User: How does this nanobody sit on its target, a lipid/polyisoprenoid-binding YceI-like domain-containing protein from an unclassified Gilvibacter? Both chains are numbered sequentially.

Target: MSVFAQIEHELSFTIKNFGVNVDGSFGASKVMGTLDLNNPQQTKLEATVDVKTIDTGNSTRDEHLKEAEYFDAVNFPEIRFRSIALAVVGLNNYQLSGILTIKGSSQEVAIPLELETDGSQYLKGELSINRLDFGVGGRSLILSKTVVISLRLEVPKS

Starting nanobody: QVQLVESGGGLVQAGGSLRLSCAASGRTSSINFMAWFRQAPGKEREFVAAVFRDGKIYYADSVKGRFTISRDNAKNTVFLQMNSLKPEDTAVYYCAAALSTRGDFFLHPDLYWGQGTQVTVSS

Predicted starting complex, target first:
Amino acid sequence: MSVFAQIEHELSFTIKNFGVNVDGSFGASKVMGTLDLNNPQQTKLEATVDVKTIDTGNSTRDEHLKEAEYFDAVNFPEIRFRSIALAVVGLNNYQLSGILTIKGSSQEVAIPLELETDGSQYLKGELSINRLDFGVGGRSLILSKTVVISLRLEVPKS
Amino acid sequence: QVQLVESGGGLVQAGGSLRLSCAASGRTSSINFMAWFRQAPGKEREFVAAVFRDGKIYYADSVKGRFTISRDNAKNTVFLQMNSLKPEDTAVYYCAAALSTRGDFFLHPDLYWGQGTQVTVSS
Repeated sequence: MSVFAQIEHELSFTIKNFGVNVDGSFGASKVMGTLDLNNPQQTKLEATVDVKTIDTGNSTRDEHLKEAEYFDAVNFPEIRFRSIALAVVGLNNYQLSGILTIKGSSQEVAIPLELETDGSQYLKGELSINRLDFGVGGRSLILSKTVVISLRLEVPKS
Repeated sequence: QVQLVESGGGLVQAGGSLRLSCAASGRTSSINFMAWFRQAPGKEREFVAAVFRDGKIYYADSVKGRFTISRDNAKNTVFLQMNSLKPEDTAVYYCAAALSTRGDFFLHPDLYWGQGTQVTVSS
């Protein structure tokens, strides 16, 4: 029987700027719901990320990213994800599909996840998105449109 | 306004070298960085290398280790030394300059462009 819980997680992103990876994270994020690998069809996950807590290691850049041209944090203070399904796609391999909402735009995404066991069970994966699909900044010959999101979710004990 | 004039392009065999120059004139005191871009036929213009007034330098992954950018701030001239050239480096190379920017994270820099100089690398 799946248990509704707050799910421990790690979340980060990477984007190329001037051909160099810029790593970022958010200081406040929450993942809630049910995640039970014995009953993956019962999976229901919701995630929220507090945009104002963005941290790319450069405070001038972080303030700029919160402005209207980028995240527009005043009007869109949260990034949200709501799951649709967790599918088993192979041994220790899953696909989490859901709706990702950034800056008021919603897109369906599919996140490949791999089960890792290191004391506890973890689902780890990467999602590539195009920031232009969400209106986060404009076209640029310097800043990549592709953002790679890395996540790790701790599977609650059953 | 800023005007940019490229020179140094030409035909070279694979494995060879070329040195591009770009001279800036006009309101050059406000230039924050100068850069090289390139555009092959049928492809989008792509970033190659940049150098900032403060000396920070960036390279696209495809040219790291082969290309070297440098800047003579007193003359507002940027150079691109291109070594170990490959046929896929064939393109029109464009010089660009940006005036004022916020830090090193440019989402929408207004760029001034040169006319471009053809580089052709034969196999």

Advisor: All structures and binding effects here are computed, not measured in a laboratory. The nanobody's Phe33, Phe47, Ala50, Phe52 and Tyr58 gather around target Phe18, while framework Phe37 and Trp113 meet target Leu141. CDR3 lies along the target's helix at Arg61 to Leu65 and its loops around Tyr70 and Ser140.

User: What does R102G do in the nanobody's CDR3?

Advisor: Arg102 rests against target His64 and forms a salt bridge with Glu67. The mutant is less likely to bind, by the model, and has no reliable placement. Removing the side chain probably costs support against the helix and loosens the loop.

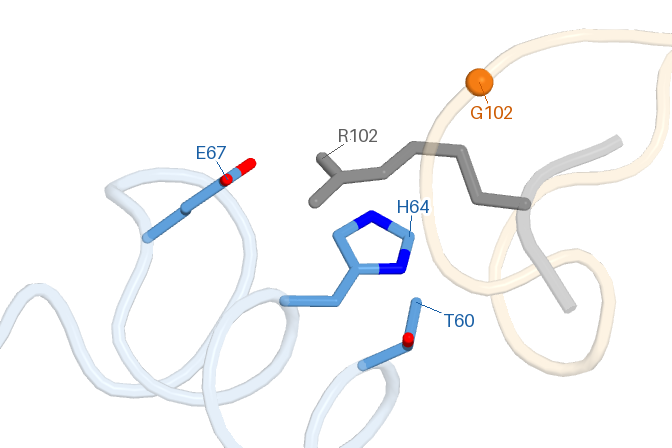
R102G overlaid on the parent's pose, with the old side chain gray, the new residue orange and target Thr60, His64 and Glu67 blue. Here and below, any dashes link polar atoms that lie close in one sampled model; the text follows the consensus of the predictions, so the two can differ.

User: What about T101G/F106Y?

Advisor: Thr101 has no lasting target contact, and Phe106 touches target Phe18. The predicted chance of binding stays about the same. Tyr106 makes a backbone hydrogen bond to target Asn17, while neighboring Phe105 loses target Arg61, Leu65 and Leu143. The starting sequence remains the parent.

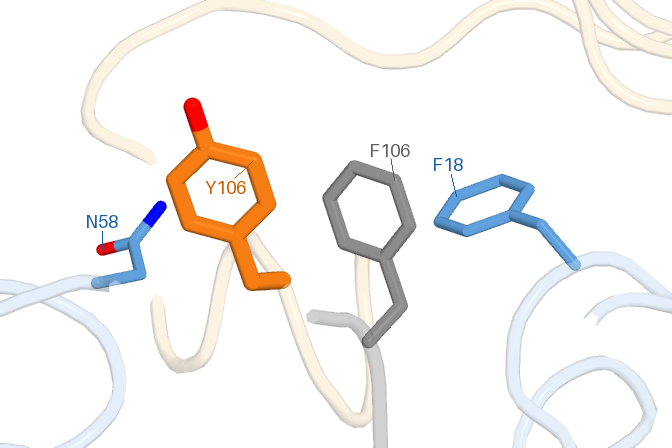
F106Y beside target Phe18 and Asn58.

User: And R102K/P109K?

Advisor: Arg102 meets target His64 and Glu67, while Pro109 only grazes Ile142. By the model, this mutant is far more likely to bind, and it becomes the parent sequence. Lys102 keeps both partners, Lys109 forms a salt bridge with target Glu69, and His108 gains a backbone hydrogen bond with target Arg139. The new charge pair plausibly helps, though the substitutions' contributions cannot be separated.

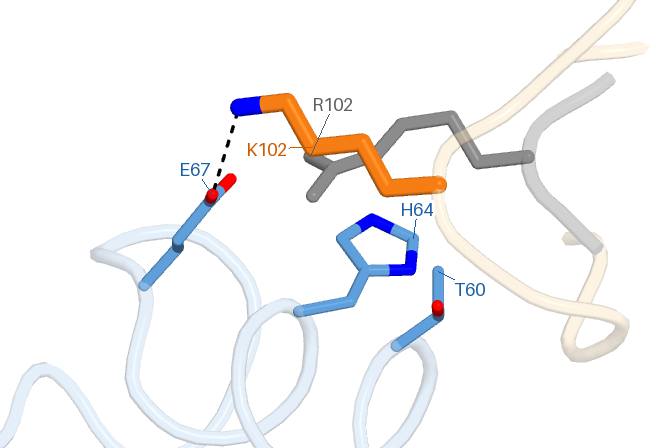
R102K with target Thr60, His64 and Glu67.

User: How does F105L/H108L fare?

Advisor: Phe105 touches target Ile15, Asn17, Val22, Arg61, Leu65 and Leu143 and hydrogen-bonds through backbone to Tyr70. His108 pairs backbones with target Arg139. The model finds this mutant more likely to bind, so both substitutions join the parent sequence. Leu105 nestles among target Arg61, His64, Leu65, Tyr70 and Leu143. Leu108 keeps the backbone bond and leans on target Arg139 and Leu141. Either leucine may improve the nonpolar fit.

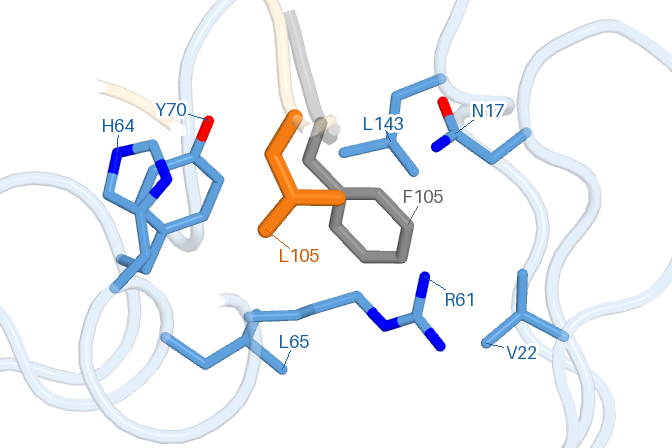
F105L among target Asn17, Val22, Arg61, His64, Leu65, Tyr70 and Leu143.

User: What happens with Y58F/L105Q?

Advisor: Tyr58, in CDR2, touches target Phe18 and Val20, and Leu105 fills the pocket by target Leu65 and Tyr70. Binding becomes much less likely in the model. Phe58 keeps its partners. Gln105 hydrogen-bonds to the backbone of target Arg61 but loses His64 and Leu143, suggesting that an amide suits this greasy pocket poorly. The parent sequence stands.

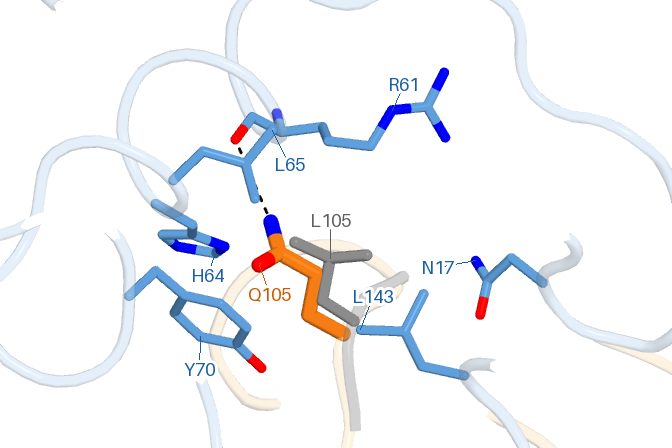
L105Q with target Asn17, Arg61, His64, Leu65, Tyr70 and Leu143.

User: What does K102Y do?

Advisor: In the current parent, Lys102 lies against target His64. Predicted binding is essentially unchanged, and lysine stays. Tyr102 keeps that contact and adds a backbone hydrogen bond to the same histidine, so a positive charge seems dispensable here.

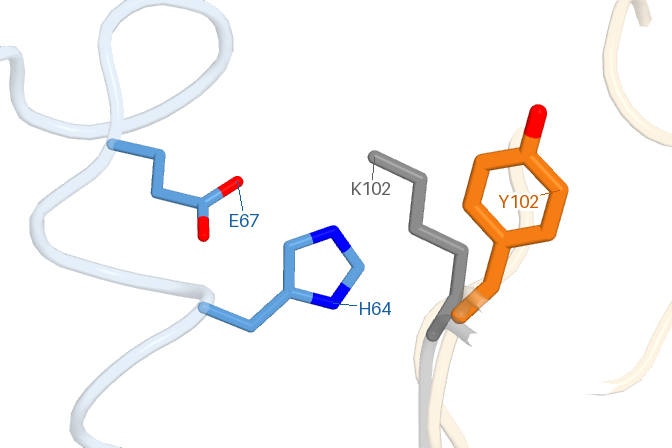
K102Y near target His64 and Glu67.

User: And D104L?

Advisor: Asp104 makes a salt bridge with target Arg61 and a backbone hydrogen bond to Asn17. The model rates the mutant less likely to bind, and it is set aside. Leu104 preserves the backbone bond but cannot pair with the arginine's charge, which probably explains the decline.

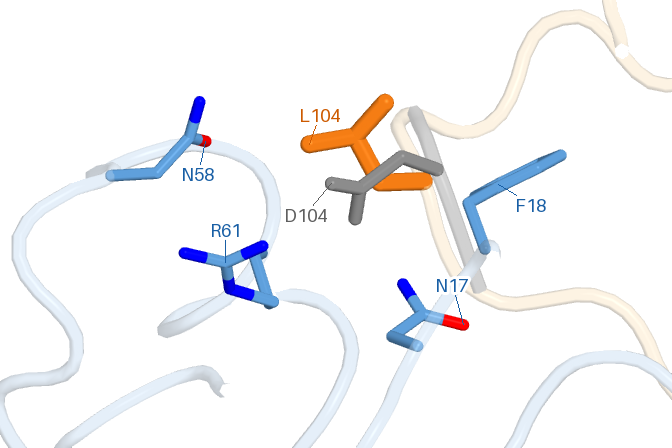
D104L with target Asn17, Phe18, Asn58 and Arg61.

User: How about D104E/K109P?

Advisor: Asp104 pairs with target Arg61, and Lys109 with target Glu69. This mutant is far less likely to bind, by the model, so both parent residues stay. Glu104 retains the aspartate's interactions, but Pro109 has no stable contact and Leu107 slips off target Glu69. The lost lysine is the likelier cause, although the longer acid could also strain the loop.

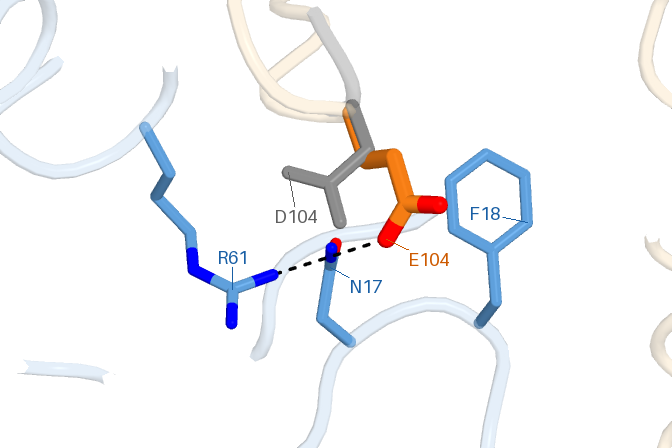
D104E beside target Asn17, Phe18 and Arg61.

User: What comes of Y58R/L105F?

Advisor: Tyr58 meets target Phe18 and Val20, while Leu105 sits in the pocket beside the helix. The model makes binding less likely, and neither substitution is kept. Arg58 touches the same residues, and Phe105 reaches target Ile15, Asn17 and Val22 while losing His64. The contacts give no clear explanation, and either substitution could be responsible.

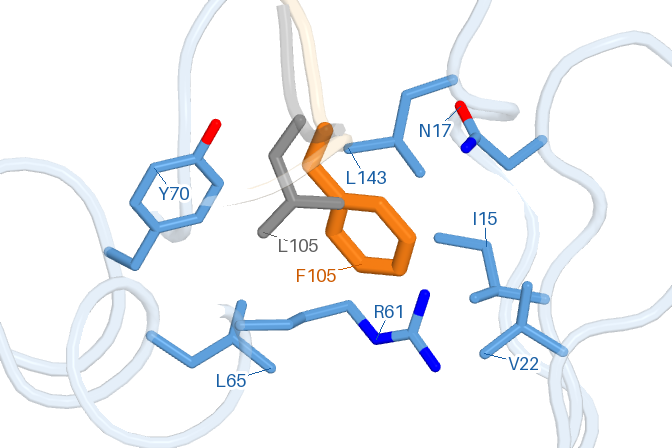
L105F among target Ile15, Asn17, Val22, Arg61, Leu65, Tyr70 and Leu143.

User: And K102L/L105P?

Advisor: Both old residues touch target His64, with Leu105 also filling the adjacent pocket. The predicted chance of binding falls sharply, leaving the parent sequence in place. No dependable pose emerges. Proline might distort CDR3 and underfill the pocket, but a cost from Leu102 cannot be excluded.

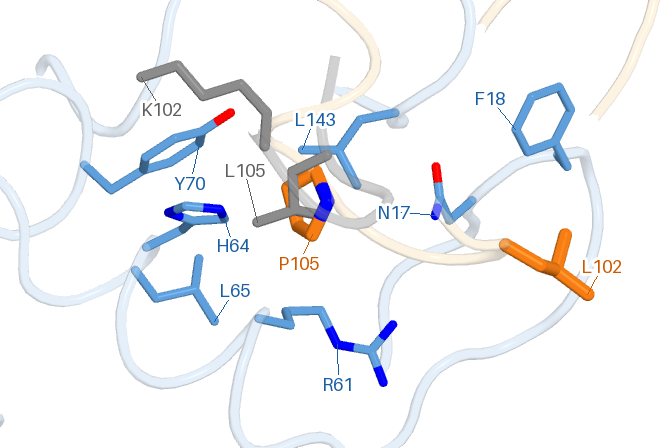
K102L/L105P with target Asn17, Phe18, Arg61, His64, Leu65, Tyr70 and Leu143.

User: What about L105N alone?

Advisor: Leu105 contacts target Arg61, His64, Leu65, Tyr70 and Leu143. With asparagine, the nanobody is much less likely to bind in the model, so leucine stays. Asn105 holds only Tyr70, adding a backbone hydrogen bond there. Since the two side chains are similar in size, this single substitution points to a need for nonpolar character.

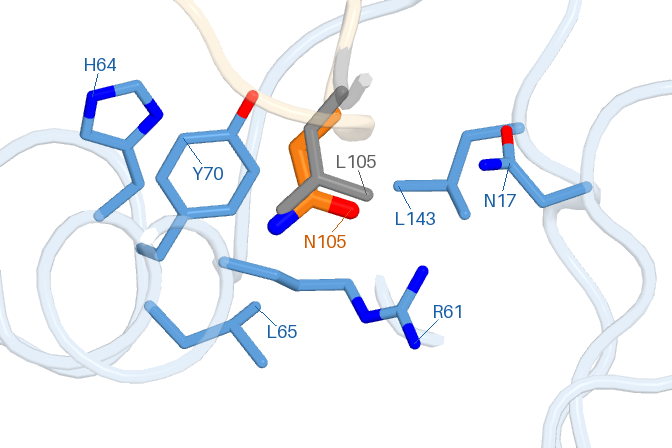
L105N with target Asn17, Arg61, His64, Leu65, Tyr70 and Leu143.

User: How does L107M/K109R compare?

Advisor: Leu107 lies against target Glu69, Tyr70, Gly137 and Gly138, and Lys109 pairs with Glu69. The model sees about the same likelihood of binding, and the parent sequence is retained. Met107 trades Glu69 for target Ser140 and Leu143, while Arg109 preserves the salt bridge. Each apparently supplies the same chemistry as the residue it replaces.

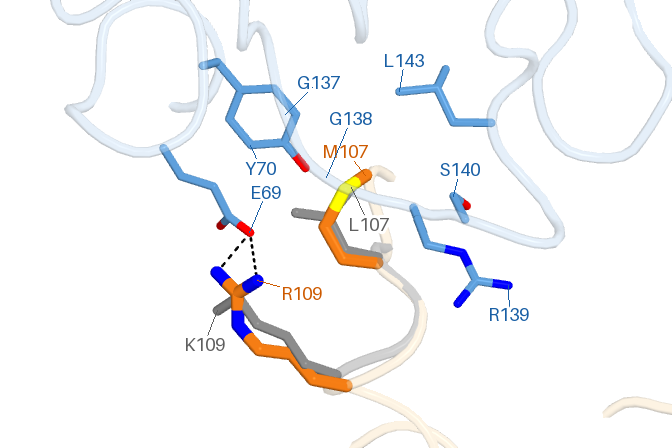
L107M/K109R with target Glu69, Tyr70, Gly137, Gly138, Arg139, Ser140 and Leu143.

User: What does K102H do?

Advisor: Lys102 rests on target His64. The mutant is about as likely to bind, by the model, and is not carried forward. His102 makes a backbone hydrogen bond to that histidine. As with tyrosine, a substantial side chain seems sufficient without a firm positive charge.

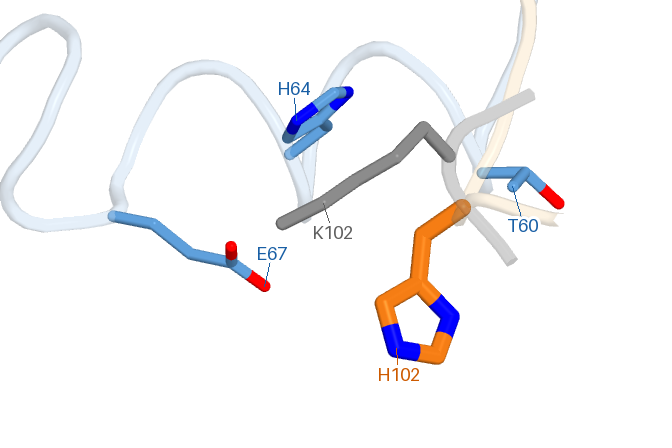
K102H near target Thr60, His64 and Glu67.

User: And Y58K/L105K?

Advisor: Tyr58 covers target Phe18 and Val20, and Leu105 occupies the pocket lined by Leu65 and Leu143. Binding is predicted to be far less likely, so the parent sequence holds. The model cannot settle on a placement. Burying a charge at 105 is probably costly, consistent with the asparagine result, though Lys58 may contribute.

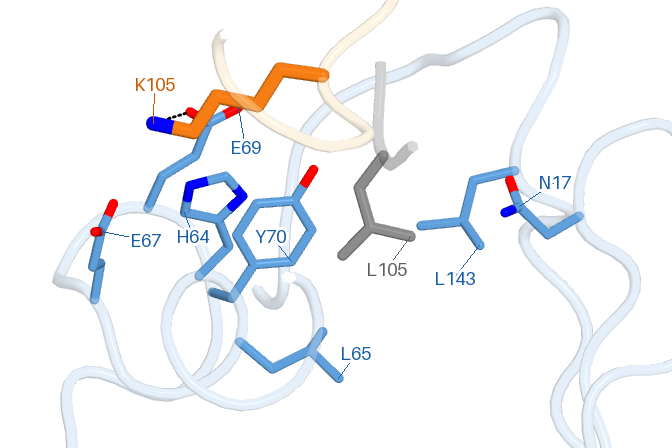
L105K with target Asn17, His64, Leu65, Glu67, Glu69, Tyr70 and Leu143.

User: What happens with Y58E/L108E?

Advisor: Tyr58 touches target Phe18 and Val20, while Leu108 touches Arg139 and Leu141. By the model, the pair makes binding much less likely and is dropped. Glu58 loses Val20. Glu108 keeps the backbone bond and gains a salt bridge with Arg139, but loses Leu141. The new charge pair seemingly cannot repay the nonpolar contact lost across both sites.

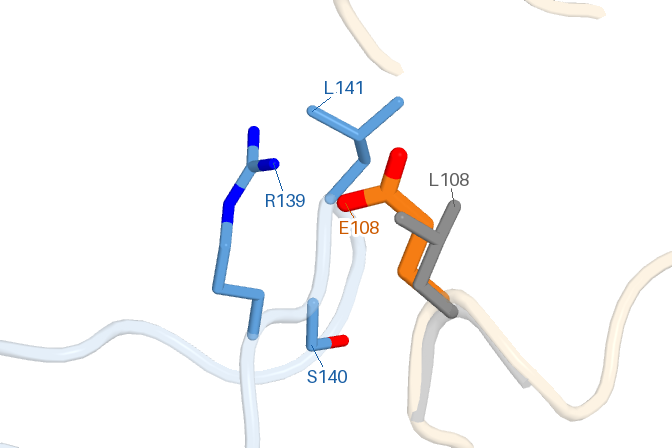
L108E beside target Arg139, Ser140 and Leu141.

User: What about L107S/L108W?

Advisor: Leu107 lies between target Tyr70 and the Gly137 loop, and Leu108 pairs backbones with target Arg139. This mutant is far less likely to bind in the model, so both leucines remain. Ser107 only brushes target Glu69, Arg139 and Ser140. Trp108 touches target Leu141 but loses the backbone bond. Serine may be too small, tryptophan too bulky, or both.

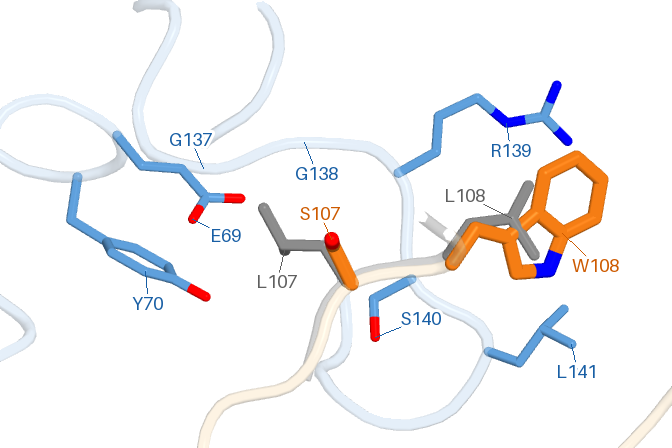
L107S/L108W with target Glu69, Tyr70 and Gly137 through Leu141.

User: And F106I?

Advisor: Phe106 touches target Phe18 and makes a backbone hydrogen bond to Ser140. The model judges the mutant more likely to bind, and it becomes the parent sequence. Ile106 keeps that bond and exchanges Phe18 for target Ile142. The compact, branched side chain probably fits this loop better, while other nanobody aromatics still cover Phe18.

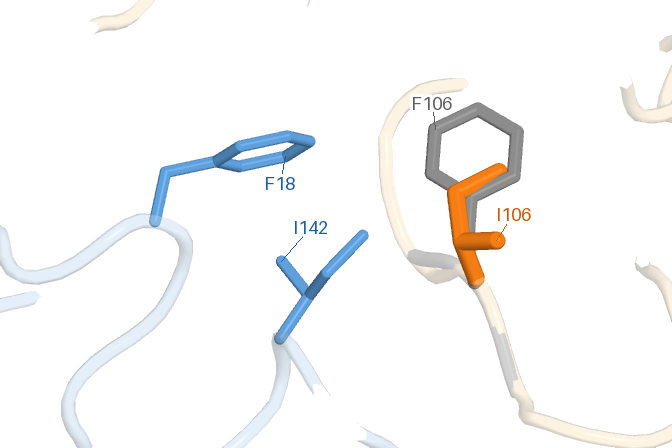
F106I with target Phe18 and Ile142.

User: Which design is best overall?

Advisor: It carries R102K/F105L/F106I/H108L/P109K. By the model, it is far more likely to bind than the starting design, and its interface is predicted with confidence.

Final nanobody: QVQLVESGGGLVQAGGSLRLSCAASGRTSSINFMAWFRQAPGKEREFVAAVFRDGKIYYADSVKGRFTISRDNAKNTVFLQMNSLKPEDTAVYYCAAALSTKGDLILLKDLYWGQGTQVTVSS

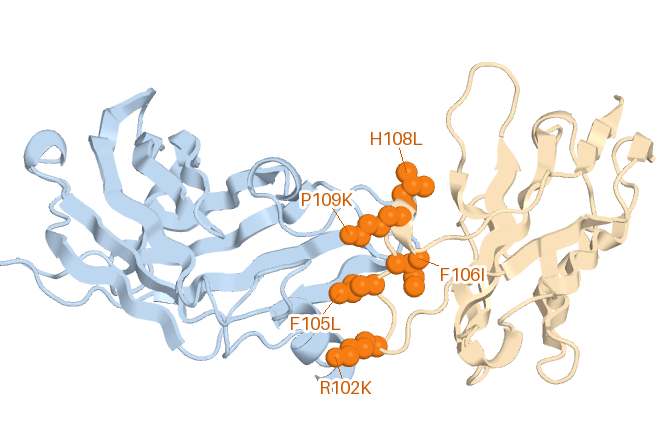
The final complex, with the target pale blue, the nanobody pale orange and side chains that differ from the start as orange spheres.

User: What does this target want from a binder?

Advisor: The predictions favor a nonpolar CDR3 stretch flanked by complementary charges. Nanobody position 105 suits leucine, in the pocket formed by target Arg61, His64, Leu65, Tyr70 and Leu143. Ile106 meets target Ile142, leucine or methionine at 107 lies against Tyr70, and Leu108 covers Leu141 while pairing backbones with Arg139.

On the flanks, they favor Asp104 opposite target Arg61 and lysine or arginine at 109 opposite Glu69. Position 102 accepts lysine, tyrosine or histidine beside target His64. Outside CDR3, the final design keeps its aromatic cluster around target Phe18, including Tyr58, which is never changed alone, and its framework contacts with Leu141.

The predictions argue most directly against glycine at 102, leucine at 104 and a polar residue at 105. Paired substitutions also warn against proline at 105 or 109, lysine at 105, serine at 107, and glutamate or tryptophan at 108. A new hydrogen bond or salt bridge appears to be a poor trade for snug nonpolar contact at this site.